# Side-chain edits in a minibinder against a Micromonosporaceae N-acetyltransferase

The target was an N-acetyltransferase from Micromonosporaceae, possibly a single domain of the full protein.

Target sequence: MTSDQAAQTSAVDVVAAGALIAEAFADLPTAQWLVADRDVRVRLLGEQFSWFAEHGLKHGVVHTIGDEAVAVWFDNTADAPWIDRYDERLDALVGDRHPRFAMLDATFAENHPHGPHFHLALLATRPDRQGTGLGGRLLERQLARLDEAGVAGYLEAAEPRSAALYARYGFEPLGEPFYLPEDGPPMFPMWREPR

The starting minibinder, 88 residues long: MKLEKYSKKQQREYSAFYVIYYTGLAIIILEDTGDIELAREFLIEKITPYLTEEQAEIIAKRVMEKYEEDPNFSRLYAFLEKLFKKLV

This is the structural model for those sequences.
Amino acid sequence: MTSDQAAQTSAVDVVAAGALIAEAFADLPTAQWLVADRDVRVRLLGEQFSWFAEHGLKHGVVHTIGDEAVAVWFDNTADAPWIDRYDERLDALVGDRHPRFAMLDATFAENHPHGPHFHLALLATRPDRQGTGLGGRLLERQLARLDEAGVAGYLEAAEPRSAALYARYGFEPLGEPFYLPEDGPPMFPMWREPR
Amino acid sequence: MKLEKYSKKQQREYSAFYVIYYTGLAIIILEDTGDIELAREFLIEKITPYLTEEQAEIIAKRVMEKYEEDPNFSRLYAFLEKLFKKLV
């Protein structure tokens, strides 16, 4: 962990980040496919996304704009351990819903590209602040770093409306969409070469 | 296009993604050049494989005019979503 990553870790509230992301993602088709009851959905995803934010602080980068927007990146240019006891913790959190969460995890893993890259795992803006350019500002911050390092970026767009944002920042479709099982929604993988 | 292997619902999702993706690129062209006709023609060309030619022409025209009038992508997306549902 670099000194920048350590300082970043101390400045970010992962619980608040998880809650923000869960609210922002609550009505996405993937979130609805995972958990039908919205109140349960927001609570479970809030906890899970706090783990992802914590992982980003340890093995990636987390960028925030106040309490309004969050970007969580995972560093896939080097080997890193996954979230400690993830499957056990997930089972304890979601109980009988575990099969759907496991299906999503497996589907994303099966479709994850090879080669070194940073993975934009989560990009969220608080619902009342969406459409005000915060997602682009978070992208600009990290993409400048990736360009200086000569590192590619990868993401799975969860819905078409984010495609234009990612297009503006140099992301291109990577192959075909993949679908969650059991009549699930698509994910649209995208790749960005450094500039 | 290999859209035929997808269900009709999946085809609409696939098409919507690319229409919005290329709209994003067309906006860059408009911002860089100030030439709305160039941006519109680019958009028509790129989205036609996912639509009929008539749909592509209507969508590109309406979308570029909307953005020129109101350069806010969130509101443009809402406009495009409604237009896409009517035409596609």

The site comprised a target helix running from Pro160 to Arg168, the following loop with Pro173, Glu176 and Pro177, and the strand residues Tyr179, Pro186, Phe188 and Met190. The binder faced it with its first helix, fourth helix and N-terminal loop. Every residue numbered above 100 here belongs to the target, and the rest to the binder. All structures and all effects on binding were computed, not measured.

## Trial 1: Phe17 to Tyr

Phe17, in the binder's first helix, lay against the target's Pro160, Ala163, Pro173, Phe188 and Met190. The tyrosine variant scored far below the start and was dropped. The ring lost Met190, and neighboring Ala16, Tyr18 and Ile20 also lost contacts. Burying a hydroxyl without a hydrogen-bond partner is costly, which probably made it a poor match for this nonpolar patch.

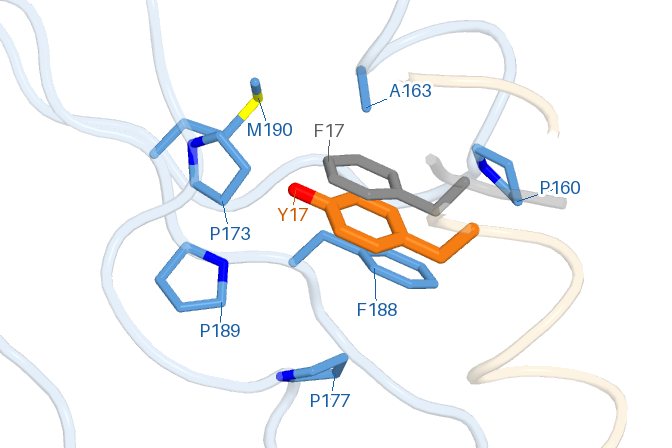
Phe17 to Tyr near Pro160, Phe188 and Met190, with the old side chain gray, the new one orange and target residues blue. These views use one predicted model apiece and draw its polar contacts as dashes; the description keeps to bonds found in a majority of the models.

## Trial 2: Gln10 to Ser

Gln10, early in the first helix, rested on the target's Tyr179. Serine was computed to be neutral, so the start remained the best design so far. The shorter side chain only grazed the target. Lys5 and Tyr6 lost their polar links to Glu176, while Tyr14 gained a hydrogen bond to it, perhaps in compensation.

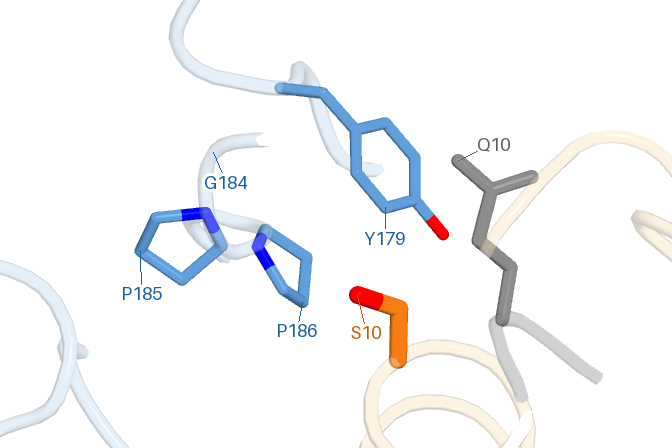
Gln10 to Ser beside the target's Tyr179 and Pro186.

## Trial 3: Ile20 to Phe

Ile20, also in the first helix, touched Pro160, Ala163 and Ala164 on the target helix. Phenylalanine was expected to enhance affinity and was carried forward. It covered Pro160, Arg161 and Ala164, although Glu31 lost its salt bridge to Arg168. A broad ring plausibly covered this helix face better than a branched chain.

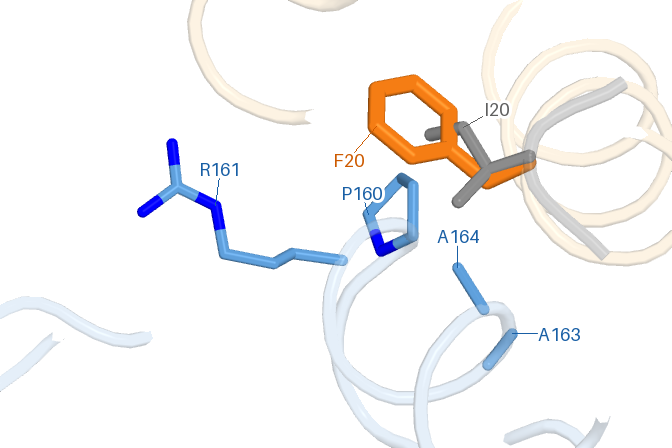
Ile20 to Phe against the target's Pro160, Arg161 and Ala164.

## Trial 4: Leu25 to Arg

Further along the first helix, Leu25 contacted the target's Ala167. Arginine scored about level with the best design so far and was not kept. It made the same contact, presumably because its hydrocarbon stem could stand in for leucine.

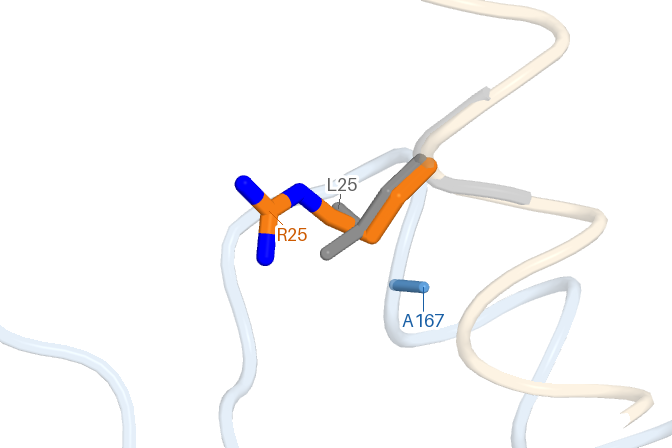
Leu25 to Arg next to the target's Ala167.

## Trial 5: Tyr77 to Leu

Tyr77, in the fourth helix, sat against the target's Arg161 and Ala164. The edit was computed to be favorable and joined Phe20 in the best design so far. Leucine kept both partners, while Phe73 gained Ala164, Tyr14 gained Glu176, and the salt bridge from Glu31 to Arg168 returned. The smaller side chain may have let the helices settle more snugly onto the target.

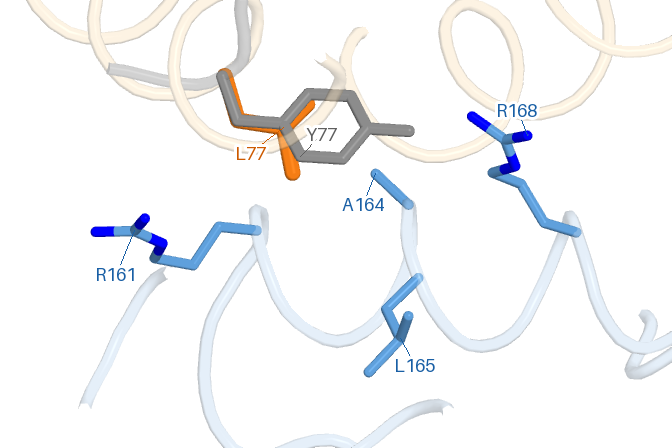
Tyr77 to Leu near the target's Arg161, Ala164 and Arg168.

## Trial 6: Tyr6 to Ala

From the binder's N-terminal loop, Tyr6 hydrogen-bonded to Glu176 and leaned on Tyr179. Alanine was expected to leave affinity about unchanged and was not adopted. It made no lasting contact with the target, suggesting that the tyrosine's interactions contributed little overall.

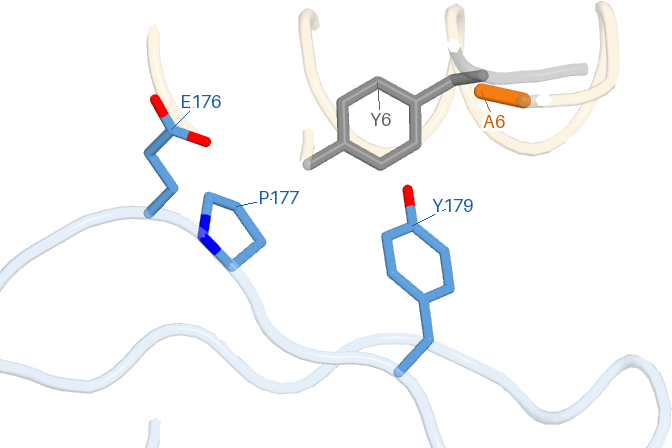
Tyr6 to Ala beside the target's Glu176 and Tyr179.

## Trial 7: Phe20 to Val

Phe20 lay across the target's Pro160, Arg161 and Ala164. Valine was expected to reduce affinity, so phenylalanine stayed. Valine reached the same residues, but probably buried less of their surface. Nearby Phe17 also shifted, trading Ala157, Ala158 and Glu159 for Ala163, Pro173 and Met190.

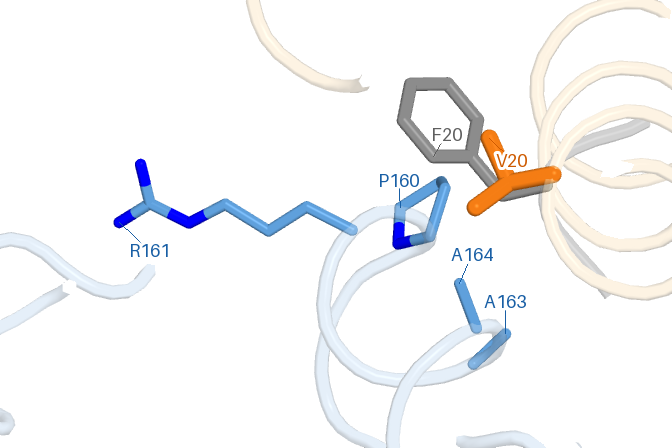
Phe20 to Val against the target's Pro160, Arg161 and Ala164.

## Trial 8: Tyr14 to Ile, Phe17 to Leu and Ile28 to Asn

All three positions lay in the first helix. Tyr14 touched the target's Glu176 and Pro177, Phe17 touched Ala157 through Pro160 plus Pro186 and Phe188, and Ile28 rested on Arg168. The combination scored above the best design so far, and all three edits were carried forward.

Ile14 sat on Pro177 and Tyr179, and Leu17 fitted among Glu159, Pro160, Pro177, Pro186 and Phe188. Asn28 stayed against Arg168 and hydrogen-bonded to both its side chain and its backbone. Elsewhere, Met1 reached Glu176, Ile27 reached Arg168, and Glu13 formed a hydrogen bond with Tyr179. Either aliphatic packing around the prolines or the new polar bonds could explain the gain, but no edit was tested alone.

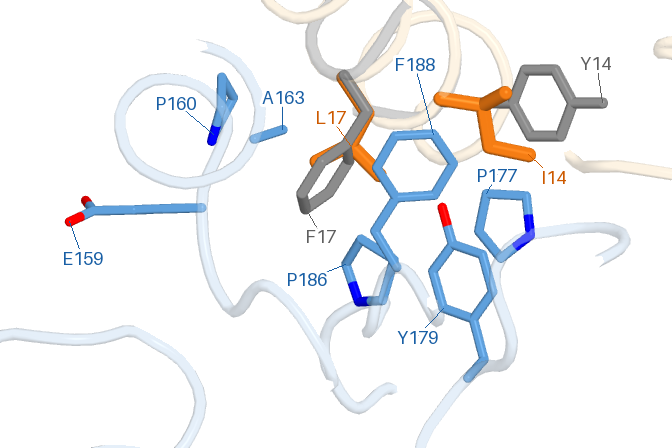
Phe17 to Leu and Tyr14 to Ile among the target's Pro160, Pro177, Tyr179 and Phe188.

## Trial 9: Glu13 to Asp

Glu13, in the first helix, hydrogen-bonded to the target's Tyr179 and touched Pro186. Shortening it was computed to be neutral, and glutamate was retained. Aspartate kept Pro186 but lost the hydrogen bond, while Tyr21 gained Phe188. The bond was perhaps worth little, or the added packing offset its loss.

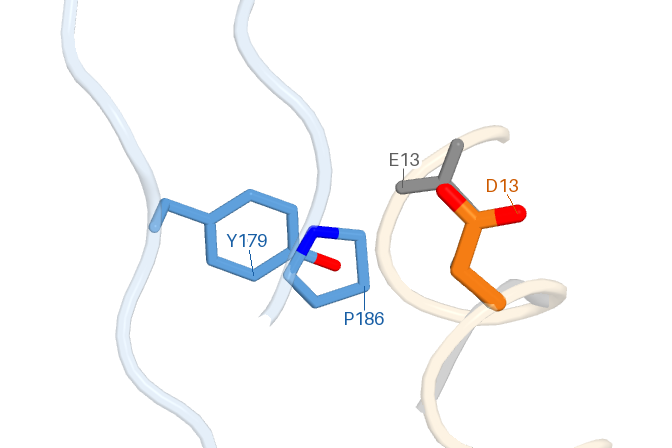
Glu13 to Asp beside the target's Tyr179 and Pro186.

## Trial 10: Lys5 to Ile, Ile14 to His and Phe20 to Val

Lys5, in the binder's loop, formed a salt bridge with Glu176. Ile14 contacted Pro177 and Tyr179, and Phe20 covered Pro160, Arg161 and Ala164. Together the edits were computed to be strongly unfavorable and were discarded.

Ile5 had no stable partner, His14 lost Tyr179, and Val20 lost Arg161. Tyr6, Ala16 and Leu17 gave up contacts too. Valine had already scored below phenylalanine in trial 7 and probably contributed, though each edit's share could not be separated.

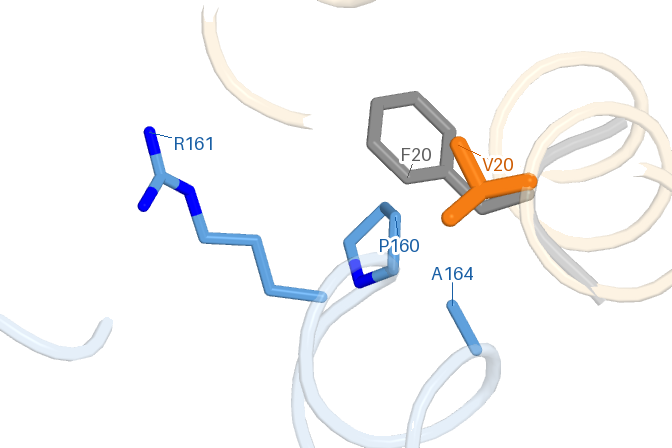
Phe20 to Val, one of this trial's edits, near the target's Pro160, Arg161 and Ala164.

## Trial 11: Gly24 to Trp

Gly24, in the first helix, only skimmed the target's Ala164, Ala167 and Arg168. Tryptophan scored below the best design so far and was rejected. Its ring lay on Ala167 and Arg168, but Phe20 lost Ala164, Leu25 lost Ala167, and Ile27 lost Arg168. The bulky side chain likely acted as a wedge between closely spaced helices.

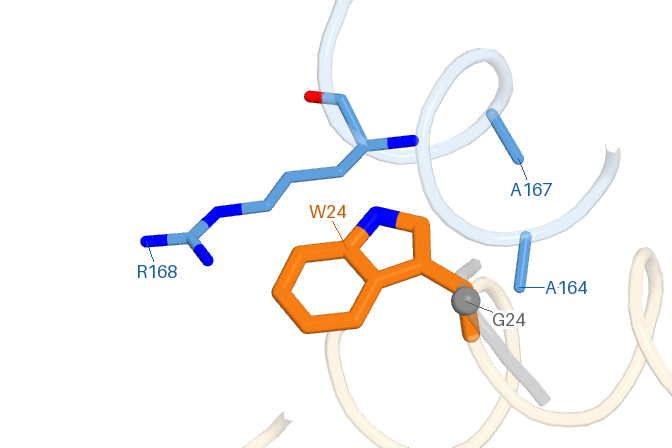
Gly24 to Trp facing the target's Ala164, Ala167 and Arg168.

## Trial 12: Tyr18 to Phe, Tyr21 to Phe and Leu25 to Gln

In the first helix, Tyr18 touched the target's Pro173, Pro177 and Phe188. Tyr21 touched Ala167, Glu172, Pro173 and Met190, and Leu25 met Ala167. The set was expected to preserve affinity and was not carried forward.

Both phenylalanines kept the tyrosines' partners, and Phe21 added Phe188. Gln25 barely reached the target, while Asn28 gained a hydrogen bond to the backbone of Ala167. The rings, more than their hydroxyls, seemed to supply the packing.

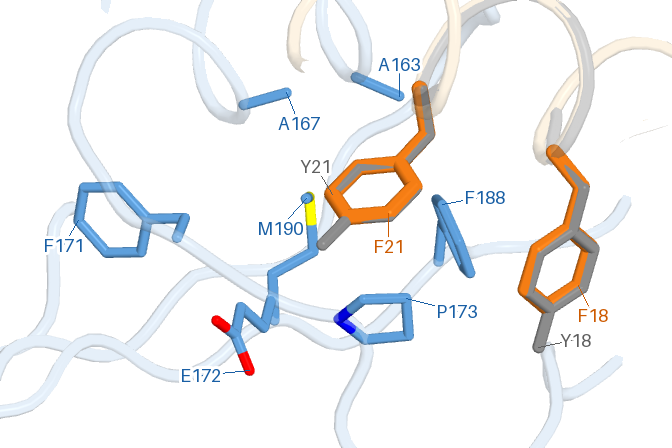
Tyr21 to Phe and Tyr18 to Phe near the target's Ala167, Pro173, Phe188 and Met190.

## Trial 13: Tyr18 to Phe

Here Tyr18, lying on Pro173, Pro177 and Phe188, was edited alone. The variant scored on a par with the best design so far, which stood. The contacts were unchanged, so this hydroxyl appeared dispensable. One residue away, at position 17, the same chemical difference had mattered greatly.

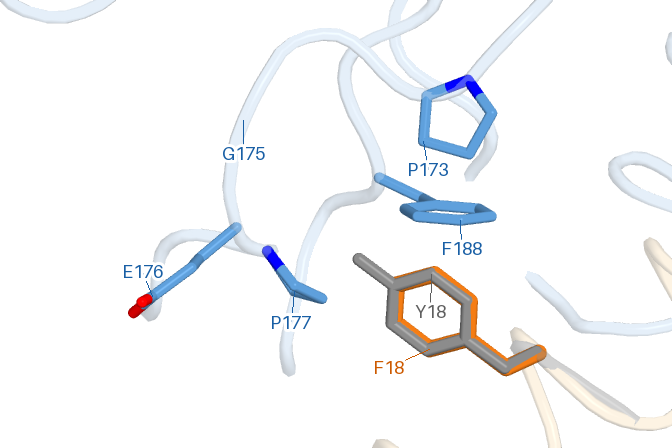
Tyr18 to Phe beside the target's Pro173, Pro177 and Phe188.

## Trial 14: Ala16 to Leu

Ala16, in the first helix, touched the target's Pro160. Enlarging it was computed to make little difference, and alanine stayed. Leucine found no partner beyond Pro160, while Tyr21 gained Phe188 and Leu17 lost Glu159. The extra carbons probably buried little additional target surface.

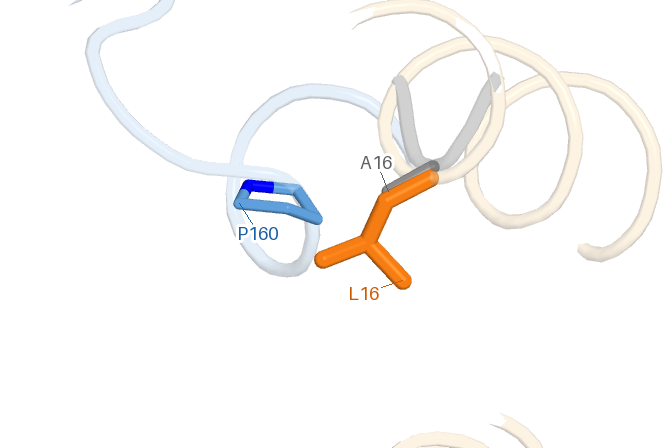
Ala16 to Leu next to the target's Pro160.

## Trial 15: Glu31 to Gln, Ser74 to Thr and Glu81 to Tyr

Glu31, in the first helix, formed a salt bridge with the target's Arg168. In the fourth helix, Ser74 touched Gly131 and Glu81 paired with Arg161. No clear change in affinity was expected, and the edits were set aside. Gln31 hydrogen-bonded to Arg168, Thr74 kept Gly131, and Tyr81 merely brushed Arg161. Both salt bridges were gone, hinting that they added little, as is common where water competes for charges.

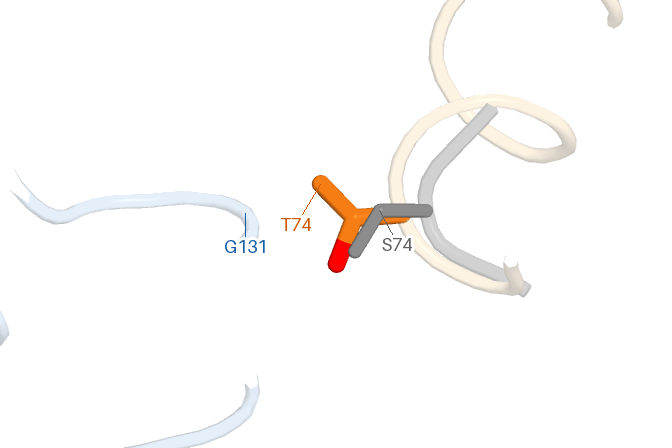
Ser74 to Thr beside the target's Gly131.

## Trial 16: Leu17 to Phe, Ser74 to Glu and Ala78 to Asp

Leu17 contacted the target's Glu159, Pro160, Pro177, Pro186 and Phe188. In the fourth helix, Ser74 touched Gly131 and Ala78 lay just within reach of Arg161. This variant scored about even with the best design so far and did not replace it.

Glu74 and Asp78 both formed salt bridges with Arg161, and Glu74 added a backbone hydrogen bond. Phe17, however, touched only Ala163 and Phe188, and Tyr18 lost Pro177. The new charge pairs may have offset poorer packing, or neither may have mattered much.

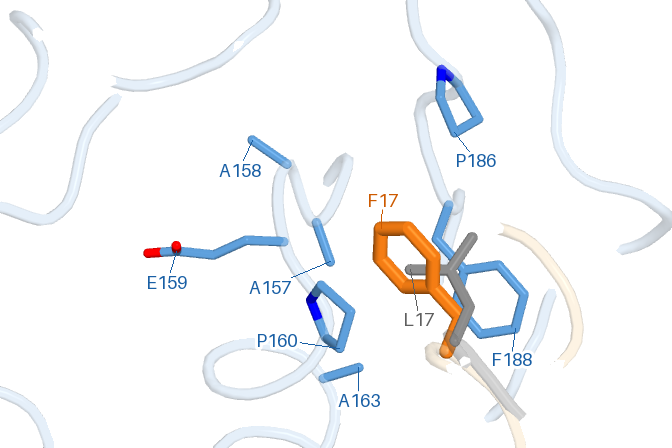
Leu17 to Phe among the target's Pro160, Ala163, Pro186 and Phe188.

## Trial 17: Tyr18 to Leu

The ring of Tyr18 spanned the target's Pro173, Pro177 and Phe188. Leucine was computed to be neutral and was not kept. It held on to Phe188 alone, and the contacts did not explain why losing both prolines cost so little.

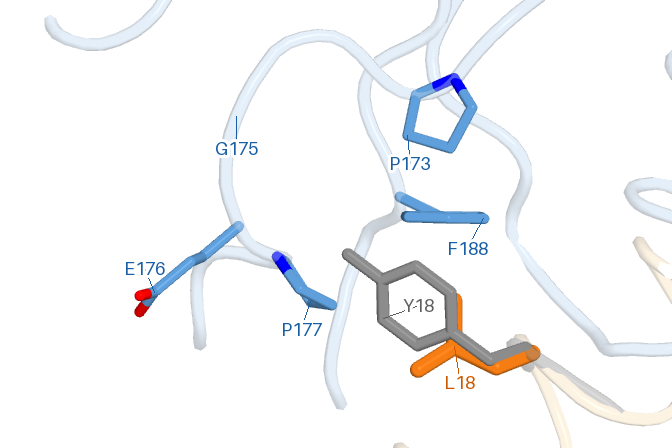
Tyr18 to Leu near the target's Pro173, Pro177 and Phe188.

## The overall best design

The best design came from trial 8 and carried Tyr14 to Ile, Phe17 to Leu, Ile20 to Phe, Ile28 to Asn and Tyr77 to Leu. It scored far above the start, and its interface was predicted with confidence.

Final sequence: MKLEKYSKKQQREISALYVFYYTGLAINILEDTGDIELAREFLIEKITPYLTEEQAEIIAKRVMEKYEEDPNFSRLLAFLEKLFKKLV

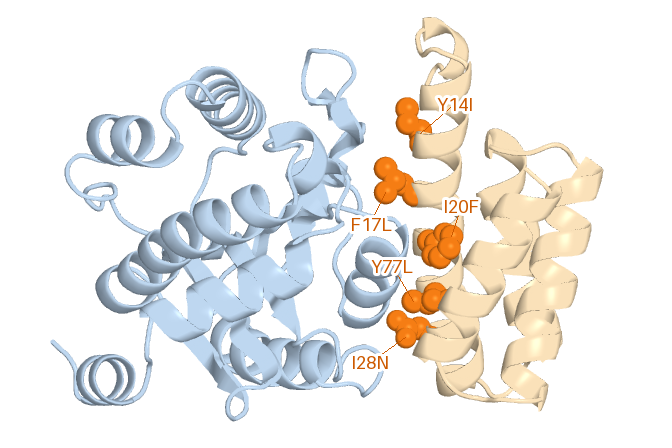
The final complex, with the target pale blue, the binder pale orange and side chains that differ from the start as orange spheres.

## What this target wants from a binder

The predictions favored a largely nonpolar first helix laid across the target's Pro160, Ala164, Pro177 and Phe188. The clearest single preferences were phenylalanine over isoleucine or valine at binder position 20, and leucine over tyrosine at position 77 in the fourth helix. Aliphatic side chains at 14 and 17 and an asparagine at 28, hydrogen-bonded to Arg168, were favored as a group. An aromatic ring at 21 covered Pro173 and Met190, though nothing nonaromatic was tried there.

Binder positions 6, 10, 13, 16, 18 and 25 tolerated the replacements tried, and combinations that added or removed salt bridges to the target's arginines made little computed difference. The predictions argued against a tyrosine hydroxyl at 17, a small branched side chain at 20, and tryptophan's bulk at 24, where glycine appeared to let the binder and target helices sit close together.